Q: The target is an ArcR family transcriptional regulator from Lactobacillus, with this sequence: MHNPEQCLSKVEIFKTLPHEIKEKLVSTSKHQQHYHAGSLIKRADEDSGLIVIDQGKAKVFSLDEDGNEVVLNILKMGEIEGEGELFGESKTNTWIEALEETAVCSIDRDKFQNFLQDNPGVAIKLLNNFGEKIVQIQRHEVLKSAFSAKERIWEYLKDQSIAQGQKEIILTLKKKDLAAYLGISAETFSRQLKVLEKEGRLKVKGRKIELKEKSV

The starting binder is a 125-residue nanobody: QVQLQESGGGLVQAGGSLRLSCAASGRTDRVKNMGWFRQAPGKEREFVAAINLSKGKTKYVDSVKGRFTISRDNSKNTVYLEMNSLKPEDTAVYYCGAVNASGSNIIPRRLFDYWGQGTQVTVSS

This is the structural model for those sequences.
């Protein structure tokens, strides 16, 4: 039995809330749901409310006109999705698919909106979270529109090195999903990773990649 | 909820033709894409053809290109599969599928929400 309060406490904007306020937020949530890898957490025209990743990973994706996946975001433990549908445009053509064993909590749209009206300090924290997401989306768009496949991989690996605090990074996504996130094929990802290694910019050690600090 | 009913299957000689129909009923206002899949005995269900109901864009598996045509009649919430130059290899149960999503012309099999019961197509040599 998973405790909804434990799920919500993993979200940065909720974890510092007073216990009394968290209990009110918990009362708006549904029972935790579990998904196997490849299972759909949200279908394109569903109103799933606010989704919180308690455990695991999921991808948020849409489709182009030819049915190819366009991965918009990767959700990790403590991350949320669905806030755009809560306040702005309610229509989306996005799916959420579990990338591994994933547990989620969800909060009903109307109940969450009512909760925010009663707790404007939480609403301000949510607005800051939106701001951060907008910046990340803009950065991701620039990466995909202005960078070659090789440089997209390099920039992603540099970001992971910073996030992990070390030059030897561990890839936690399957090659297919990481490639789709970078907007390239899995074959292109593999090929360009080898090019980066031949250029001496990194060394591949199984699931580990060691970055070489030789710039330019 | 959406229900799908296939019809038009049967027995035909190689080189012959059949027309399959799939009528959608129920919450059809949300059905945006439909397609045909087929399953031969002992094999997995495979993609045959799909159509976006709004834009009319179609997709076919290579093995049926030039022989099969998918079309729609939105006034009847029905899609059709015209199958020409049939081969014994086309023998299978043909399933209609539908997905309740907007925005894409072609939807991968795993994202289809609804399936019909299937109709048998048998092509004799």

Where does it sit?

A: On a patch of strands and loops where the target's hydrophobic Leu40, Phe61, Leu63 and Trp95 lie among charged residues, including an acidic stretch from Asp64 to Asp66. CDR3 makes most of the contacts. All structures and binding changes here are computed rather than measured. Numbering is sequential along each chain, without an antibody scheme, and each design is compared with the best so far, the baseline.

Q: True or false: p.Phe112Pro would cost the binder some binding.

A: True, a large loss is predicted. Phe112 in CDR3 only grazes the target's Arg43, yet with proline the binder cannot be placed reliably. Proline may force an unsuitable backbone shape on the loop.

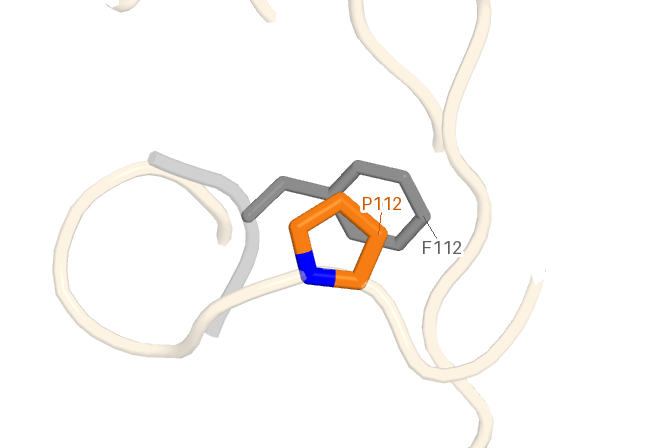
The p.Phe112Pro edit, old side chain gray and new orange, with no target residue (blue in close-ups) near enough to draw. The close-ups each come from a single predicted structure, whose polar contacts are dashed; a bond that most other predictions lack is treated as absent in the text.

Q: Is the p.Arg109Gln design a stronger or weaker binder than the baseline?

A: Stronger, by prediction, and it becomes the baseline. Neither residue at this CDR3 position keeps a consistent contact with the target, so the contacts don't explain the gain.

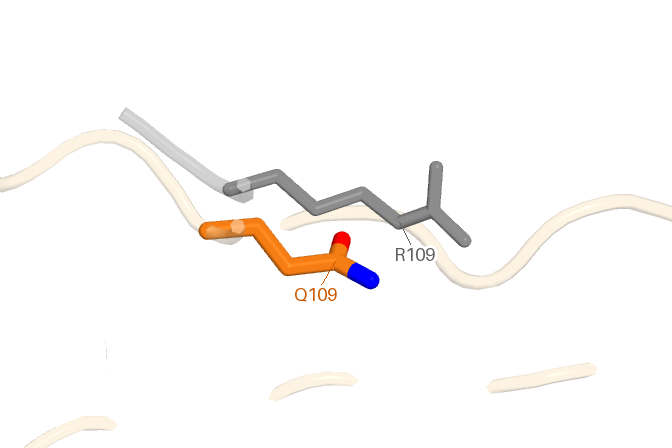
The p.Arg109Gln edit, with no target residue close enough to show.

Q: How would you describe the impact of p.Leu111Trp on binding?

A: Strongly negative, the model predicts. The binder's Leu111 nestles against the target's Leu40, Phe61, Leu63 and Trp95. Tryptophan yields no dependable pose, probably because its rings are too bulky for that hydrophobic cluster.

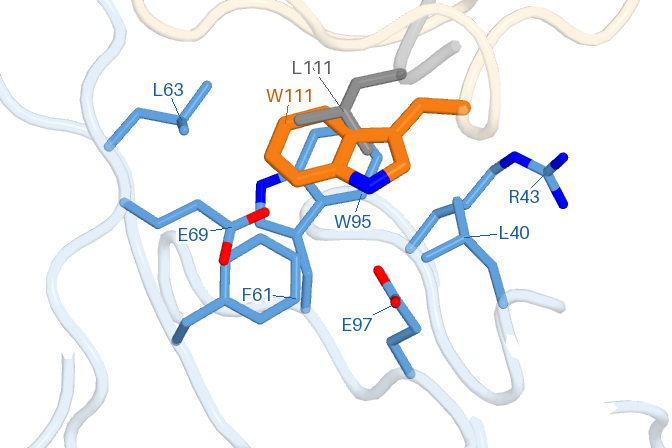
The p.Leu111Trp edit among target Leu40, Phe61, Leu63 and Trp95.

Q: Is p.Arg30Ser/p.Val31Ile expected to increase affinity?

A: No, a decrease is expected. Arg30 in CDR1 lightly touches the target's Asp45, and serine loses that contact. Neither valine nor isoleucine at binder position 31 engages the target steadily. This design alone cannot apportion the loss.

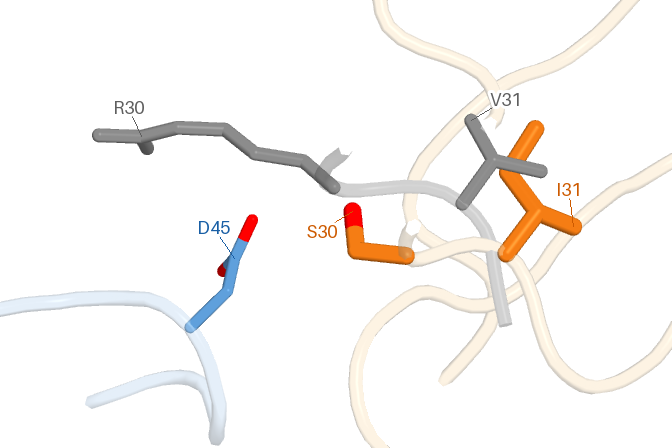
The p.Arg30Ser/p.Val31Ile edits with target Asp45.

Q: What does p.Arg30Ser alone do to binding strength?

A: Predicted strength decreases, so this edit is enough to do harm. The touch on the target's Asp45 again disappears, suggesting that a long, positive side chain is useful near that carboxylate even when contact is light.

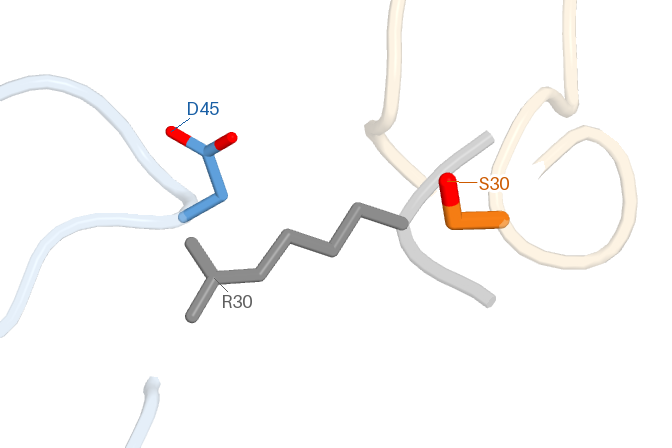
The p.Arg30Ser edit with target Asp45.

Q: True or false: p.Phe112Leu/p.Tyr114Asn would cost some binding.

A: True, and the computed loss is large. In the current baseline, Phe112 makes a backbone hydrogen bond to the target's Arg43, and Tyr114 hydrogen-bonds to its Asp45. The edited binder has no trustworthy placement. The aromatic rings may support this end of CDR3, but their roles aren't separated.

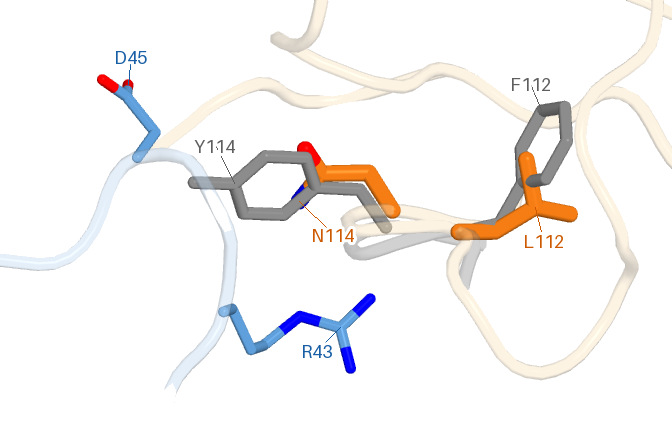
The p.Phe112Leu/p.Tyr114Asn edits beside target Arg43 and Asp45.

Q: Does p.Leu111Met make a stronger or weaker binder?

A: Weaker, in the model. Leucine's packing against the target's Leu40, Phe61, Leu63 and Trp95 gives way to an uncertain pose. Methionine is hydrophobic too, but longer and more flexible, so shape seems to matter as well.

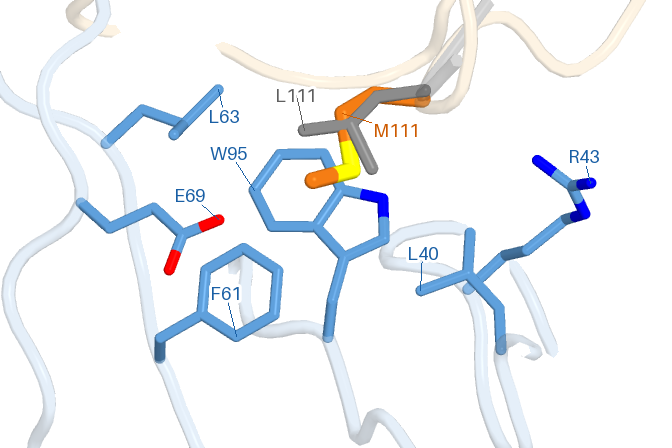
The p.Leu111Met edit among target Leu40, Phe61, Leu63 and Trp95.

Q: How would you describe the impact of p.Ile106Leu/p.Leu111Ile?

A: Very negative, by prediction. Ile106 rests on the target's Asp66 and Leu111 on its hydrophobic cluster, and after the swap no convincing pose emerges. Isoleucine branches nearer the backbone and may fit the cluster poorly, though either edit could be responsible.

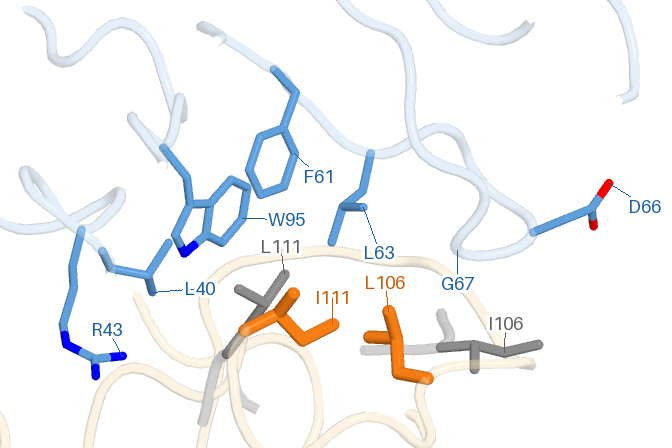
The p.Ile106Leu/p.Leu111Ile edits with target Leu40, Phe61, Leu63, Asp66 and Trp95.

Q: Is p.Ala101Val/p.Phe112Tyr expected to increase affinity?

A: Yes, an increase is expected, and both edits join p.Arg109Gln in the baseline. Valine lies against the target's Trp95 as alanine does, and tyrosine keeps the backbone hydrogen bond to its Arg43, although the binder's Ser102 loses a backbone hydrogen bond to target Asn93. Valine may cover the tryptophan better while tyrosine preserves an aromatic ring, but neither can be credited alone.

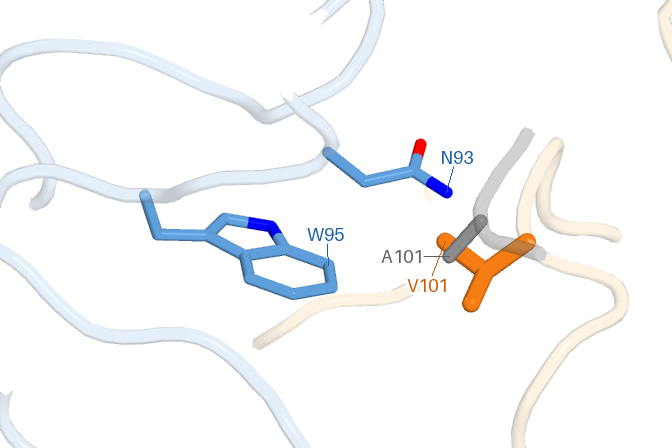
The p.Ala101Val edit beside target Asn93 and Trp95.

Q: Identify the impact of p.Val101Ile/p.Pro108Arg on binding strength.

A: Modelled strength falls sharply. Isoleucine still meets the target's Trp95 and adds its Ala44. Arginine trades proline's packing on target Leu63 for salt bridges with Glu69 and Glu97, close to the target's positive Lys59. Elsewhere, binder Ser104 loses its bond to the target's Glu65 backbone, and binder Ile106 leaves target Asp66, which pairs with binder Lys57. The new charge pairs apparently cannot make up for an unsettled CDR3.

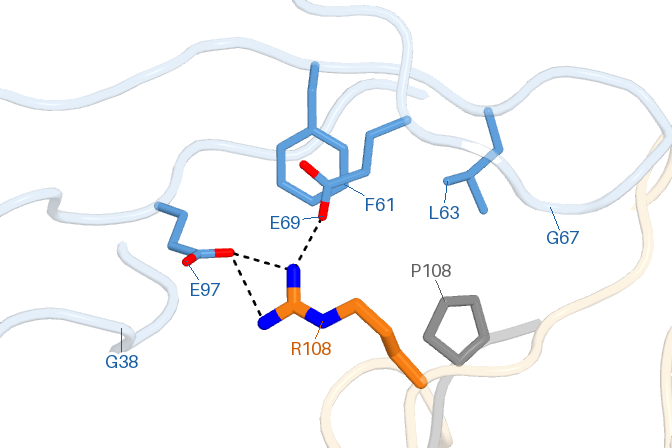
The p.Pro108Arg edit with target Phe61, Leu63, Glu69 and Glu97.

Q: True or false: p.Val101Gln/p.Asn105Val would cost some binding.

A: True, a loss is predicted. Glutamine keeps contact with the target's Trp95 and reaches its Asn93. Valine at 105, however, only brushes target Glu65, where asparagine has a backbone-to-backbone hydrogen bond, and binder Ser104 comes off target Leu63. A side chain can influence backbone shape, which may be the problem here.

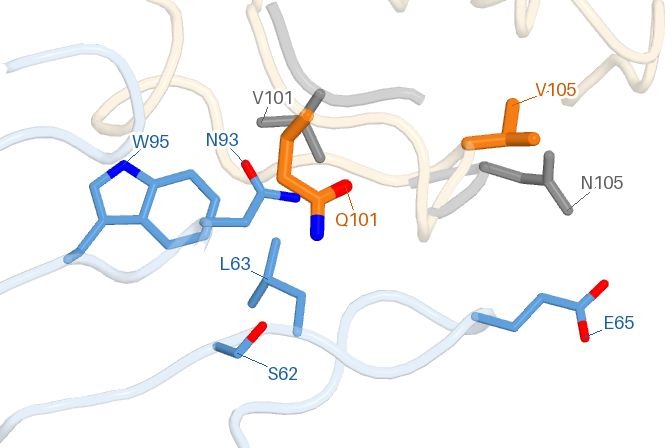
The p.Val101Gln/p.Asn105Val edits with target Leu63, Glu65, Asn93 and Trp95.

Q: Is p.Ser104Asp/p.Ile107Leu stronger or weaker than the baseline?

A: Much weaker, as computed. Ser104 sits against the target's Leu63 and Glu65 and hydrogen-bonds to the backbone of its Asp64, Glu65 and Gly67. Aspartate holds none of these, and binder Asn105 loses its backbone bond too. Leucine at 107 keeps contact with target Leu63 and adds Trp95, so the likelier culprit is a negative charge facing an acidic loop.

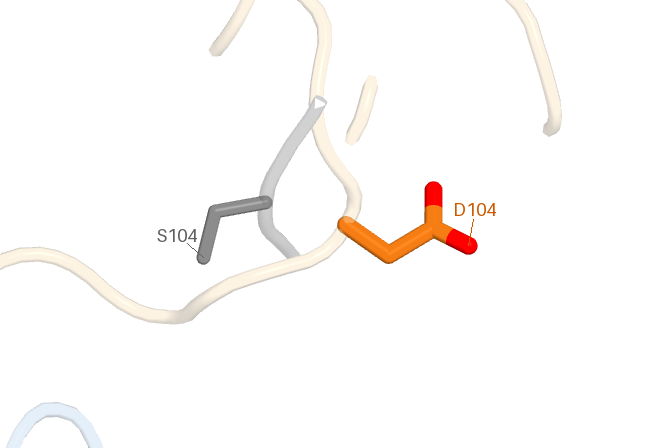
The p.Ser104Asp edit, with the old binder overlaid on the new pose and no target residue near enough to draw.

Q: How would you describe the impact of p.Val99Ile/p.Gly103Asn?

A: Positive, the model predicts, and both edits enter the baseline. Isoleucine just reaches the target's Trp95, whereas valine has no lasting contact. Glycine only skims target Asp64 and Glu65, while asparagine hydrogen-bonds to the backbone of target Leu63. That added anchor plausibly helps, though its effect isn't isolated.

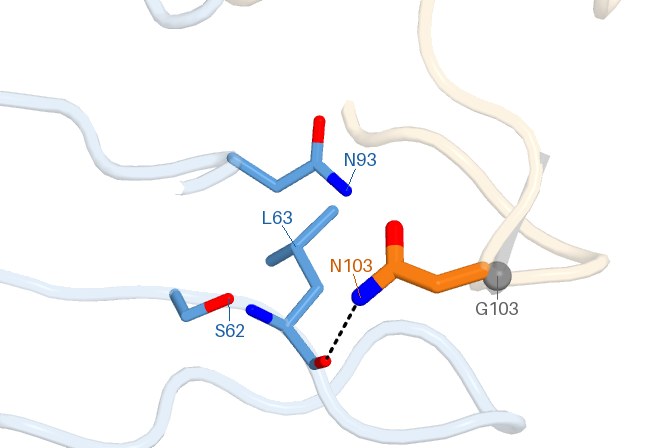
The p.Gly103Asn edit with target Ser62, Leu63 and Asn93.

Q: Is p.Asn103Leu/p.Ile106Leu expected to increase affinity?

A: No, a large decrease is expected. Leu103, lacking a polar side chain, gives up the bond to target Leu63 and leans on target Asn93. Leu106 stays on target Asp66 and gains backbone bonds with its neighbours Glu65 and Gly67. Binder Asn105 also gains bonds, but Ser104 loses its hold on the target's Leu63, Asp64 and Glu65. The loop seems to settle into a less favorable arrangement.

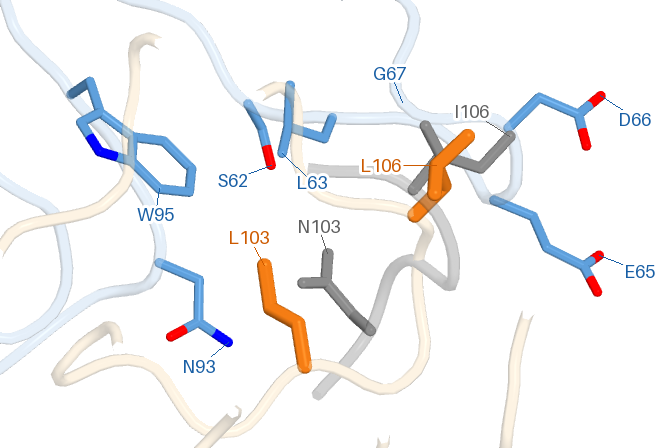
The p.Asn103Leu/p.Ile106Leu edits with target Leu63, Glu65, Asp66, Gly67 and Asn93.

Q: What does p.Pro108Leu/p.Asp113Asn do to binding strength?

A: Predicted strength drops steeply. Leucine contacts the target's Glu69 in place of Leu63. Neutral asparagine cannot keep aspartate's salt bridge to target Arg43, and only grazes it and Asp45. Binder Ser104, Asn105 and Ile106 also lose contacts, despite some new ones elsewhere. Both the lost charge and the lost proline rigidity could contribute.

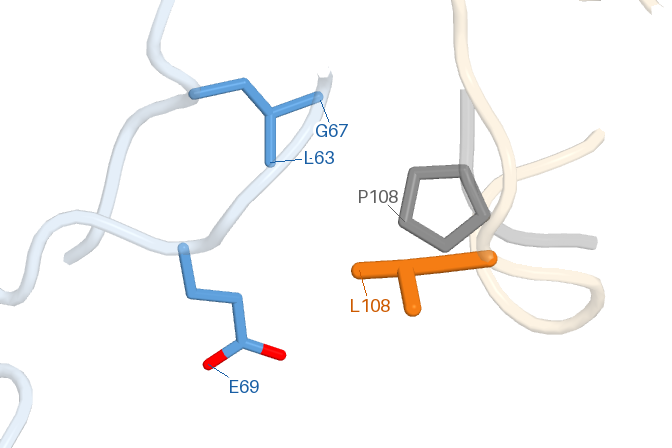
The p.Pro108Leu edit with target Leu63, Gly67 and Glu69.

Q: True or false: p.Lys55Ser/p.Asn103Leu would cost some binding.

A: True, the modelled loss is large. Position 55 in CDR2 has no stable contact before or after. Leu103 again swaps the bond to target Leu63 for packing on target Asn93, and binder Ser104 again loses bonds as Asn105 gains them. The repeated pattern points to p.Asn103Leu, although it never appears alone.

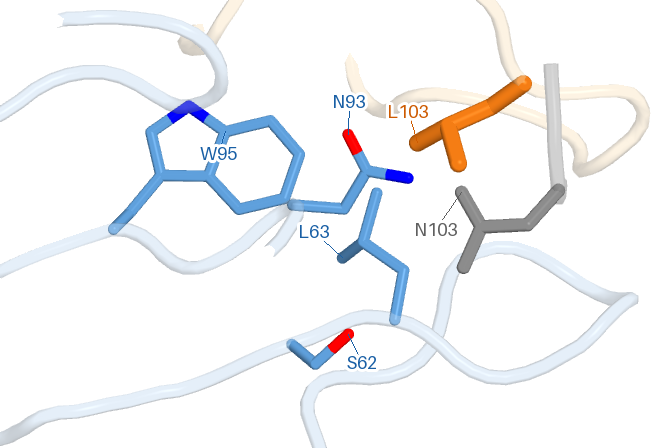
The p.Asn103Leu edit with target Ser62, Leu63, Asn93 and Trp95.

Q: Which design is best overall?

A: The one carrying p.Val99Ile/p.Ala101Val/p.Gly103Asn/p.Arg109Gln/p.Phe112Tyr. It is predicted to bind far better than the start, with moderate confidence in its interface. Its sequence is: QVQLQESGGGLVQAGGSLRLSCAASGRTDRVKNMGWFRQAPGKEREFVAAINLSKGKTKYVDSVKGRFTISRDNSKNTVYLEMNSLKPEDTAVYYCGAINVSNSNIIPQRLYDYWGQGTQVTVSS

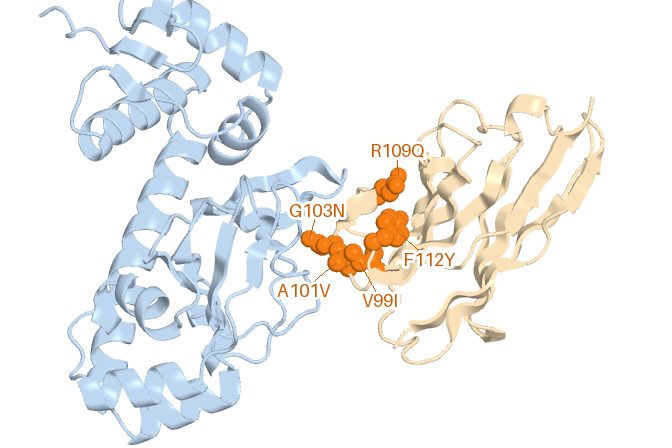
The final complex, target pale blue and binder pale orange, with side chains that differ from the start as orange spheres.

Q: What does this target want from a binder?

A: The predictions favor a CDR3 that combines close hydrophobic fit with hydrogen bonds to the target's backbone. On the binder, that means leucine at 111 for the hydrophobic cluster, a compact nonpolar residue such as valine at 101 for target Trp95, and proline at 108 for target Leu63. Small, neutral, polar Asn103, Ser104 and Asn105 suit the backbone in and around the acidic loop, and an aromatic residue appears to suit 112. Around these, binder Arg30 pairs with target Asp45, binder Asp113 with target Arg43, and binder Arg110 with target Glu69 and Glu97.

They disfavor replacing the binder's Leu111, shortening Arg30 to serine, or putting proline at 112. Paired edits also argue against aspartate at 104, leucine at 103 and replacing Pro108. New contacts do not appear to pay when they loosen Ser104's grip on the target.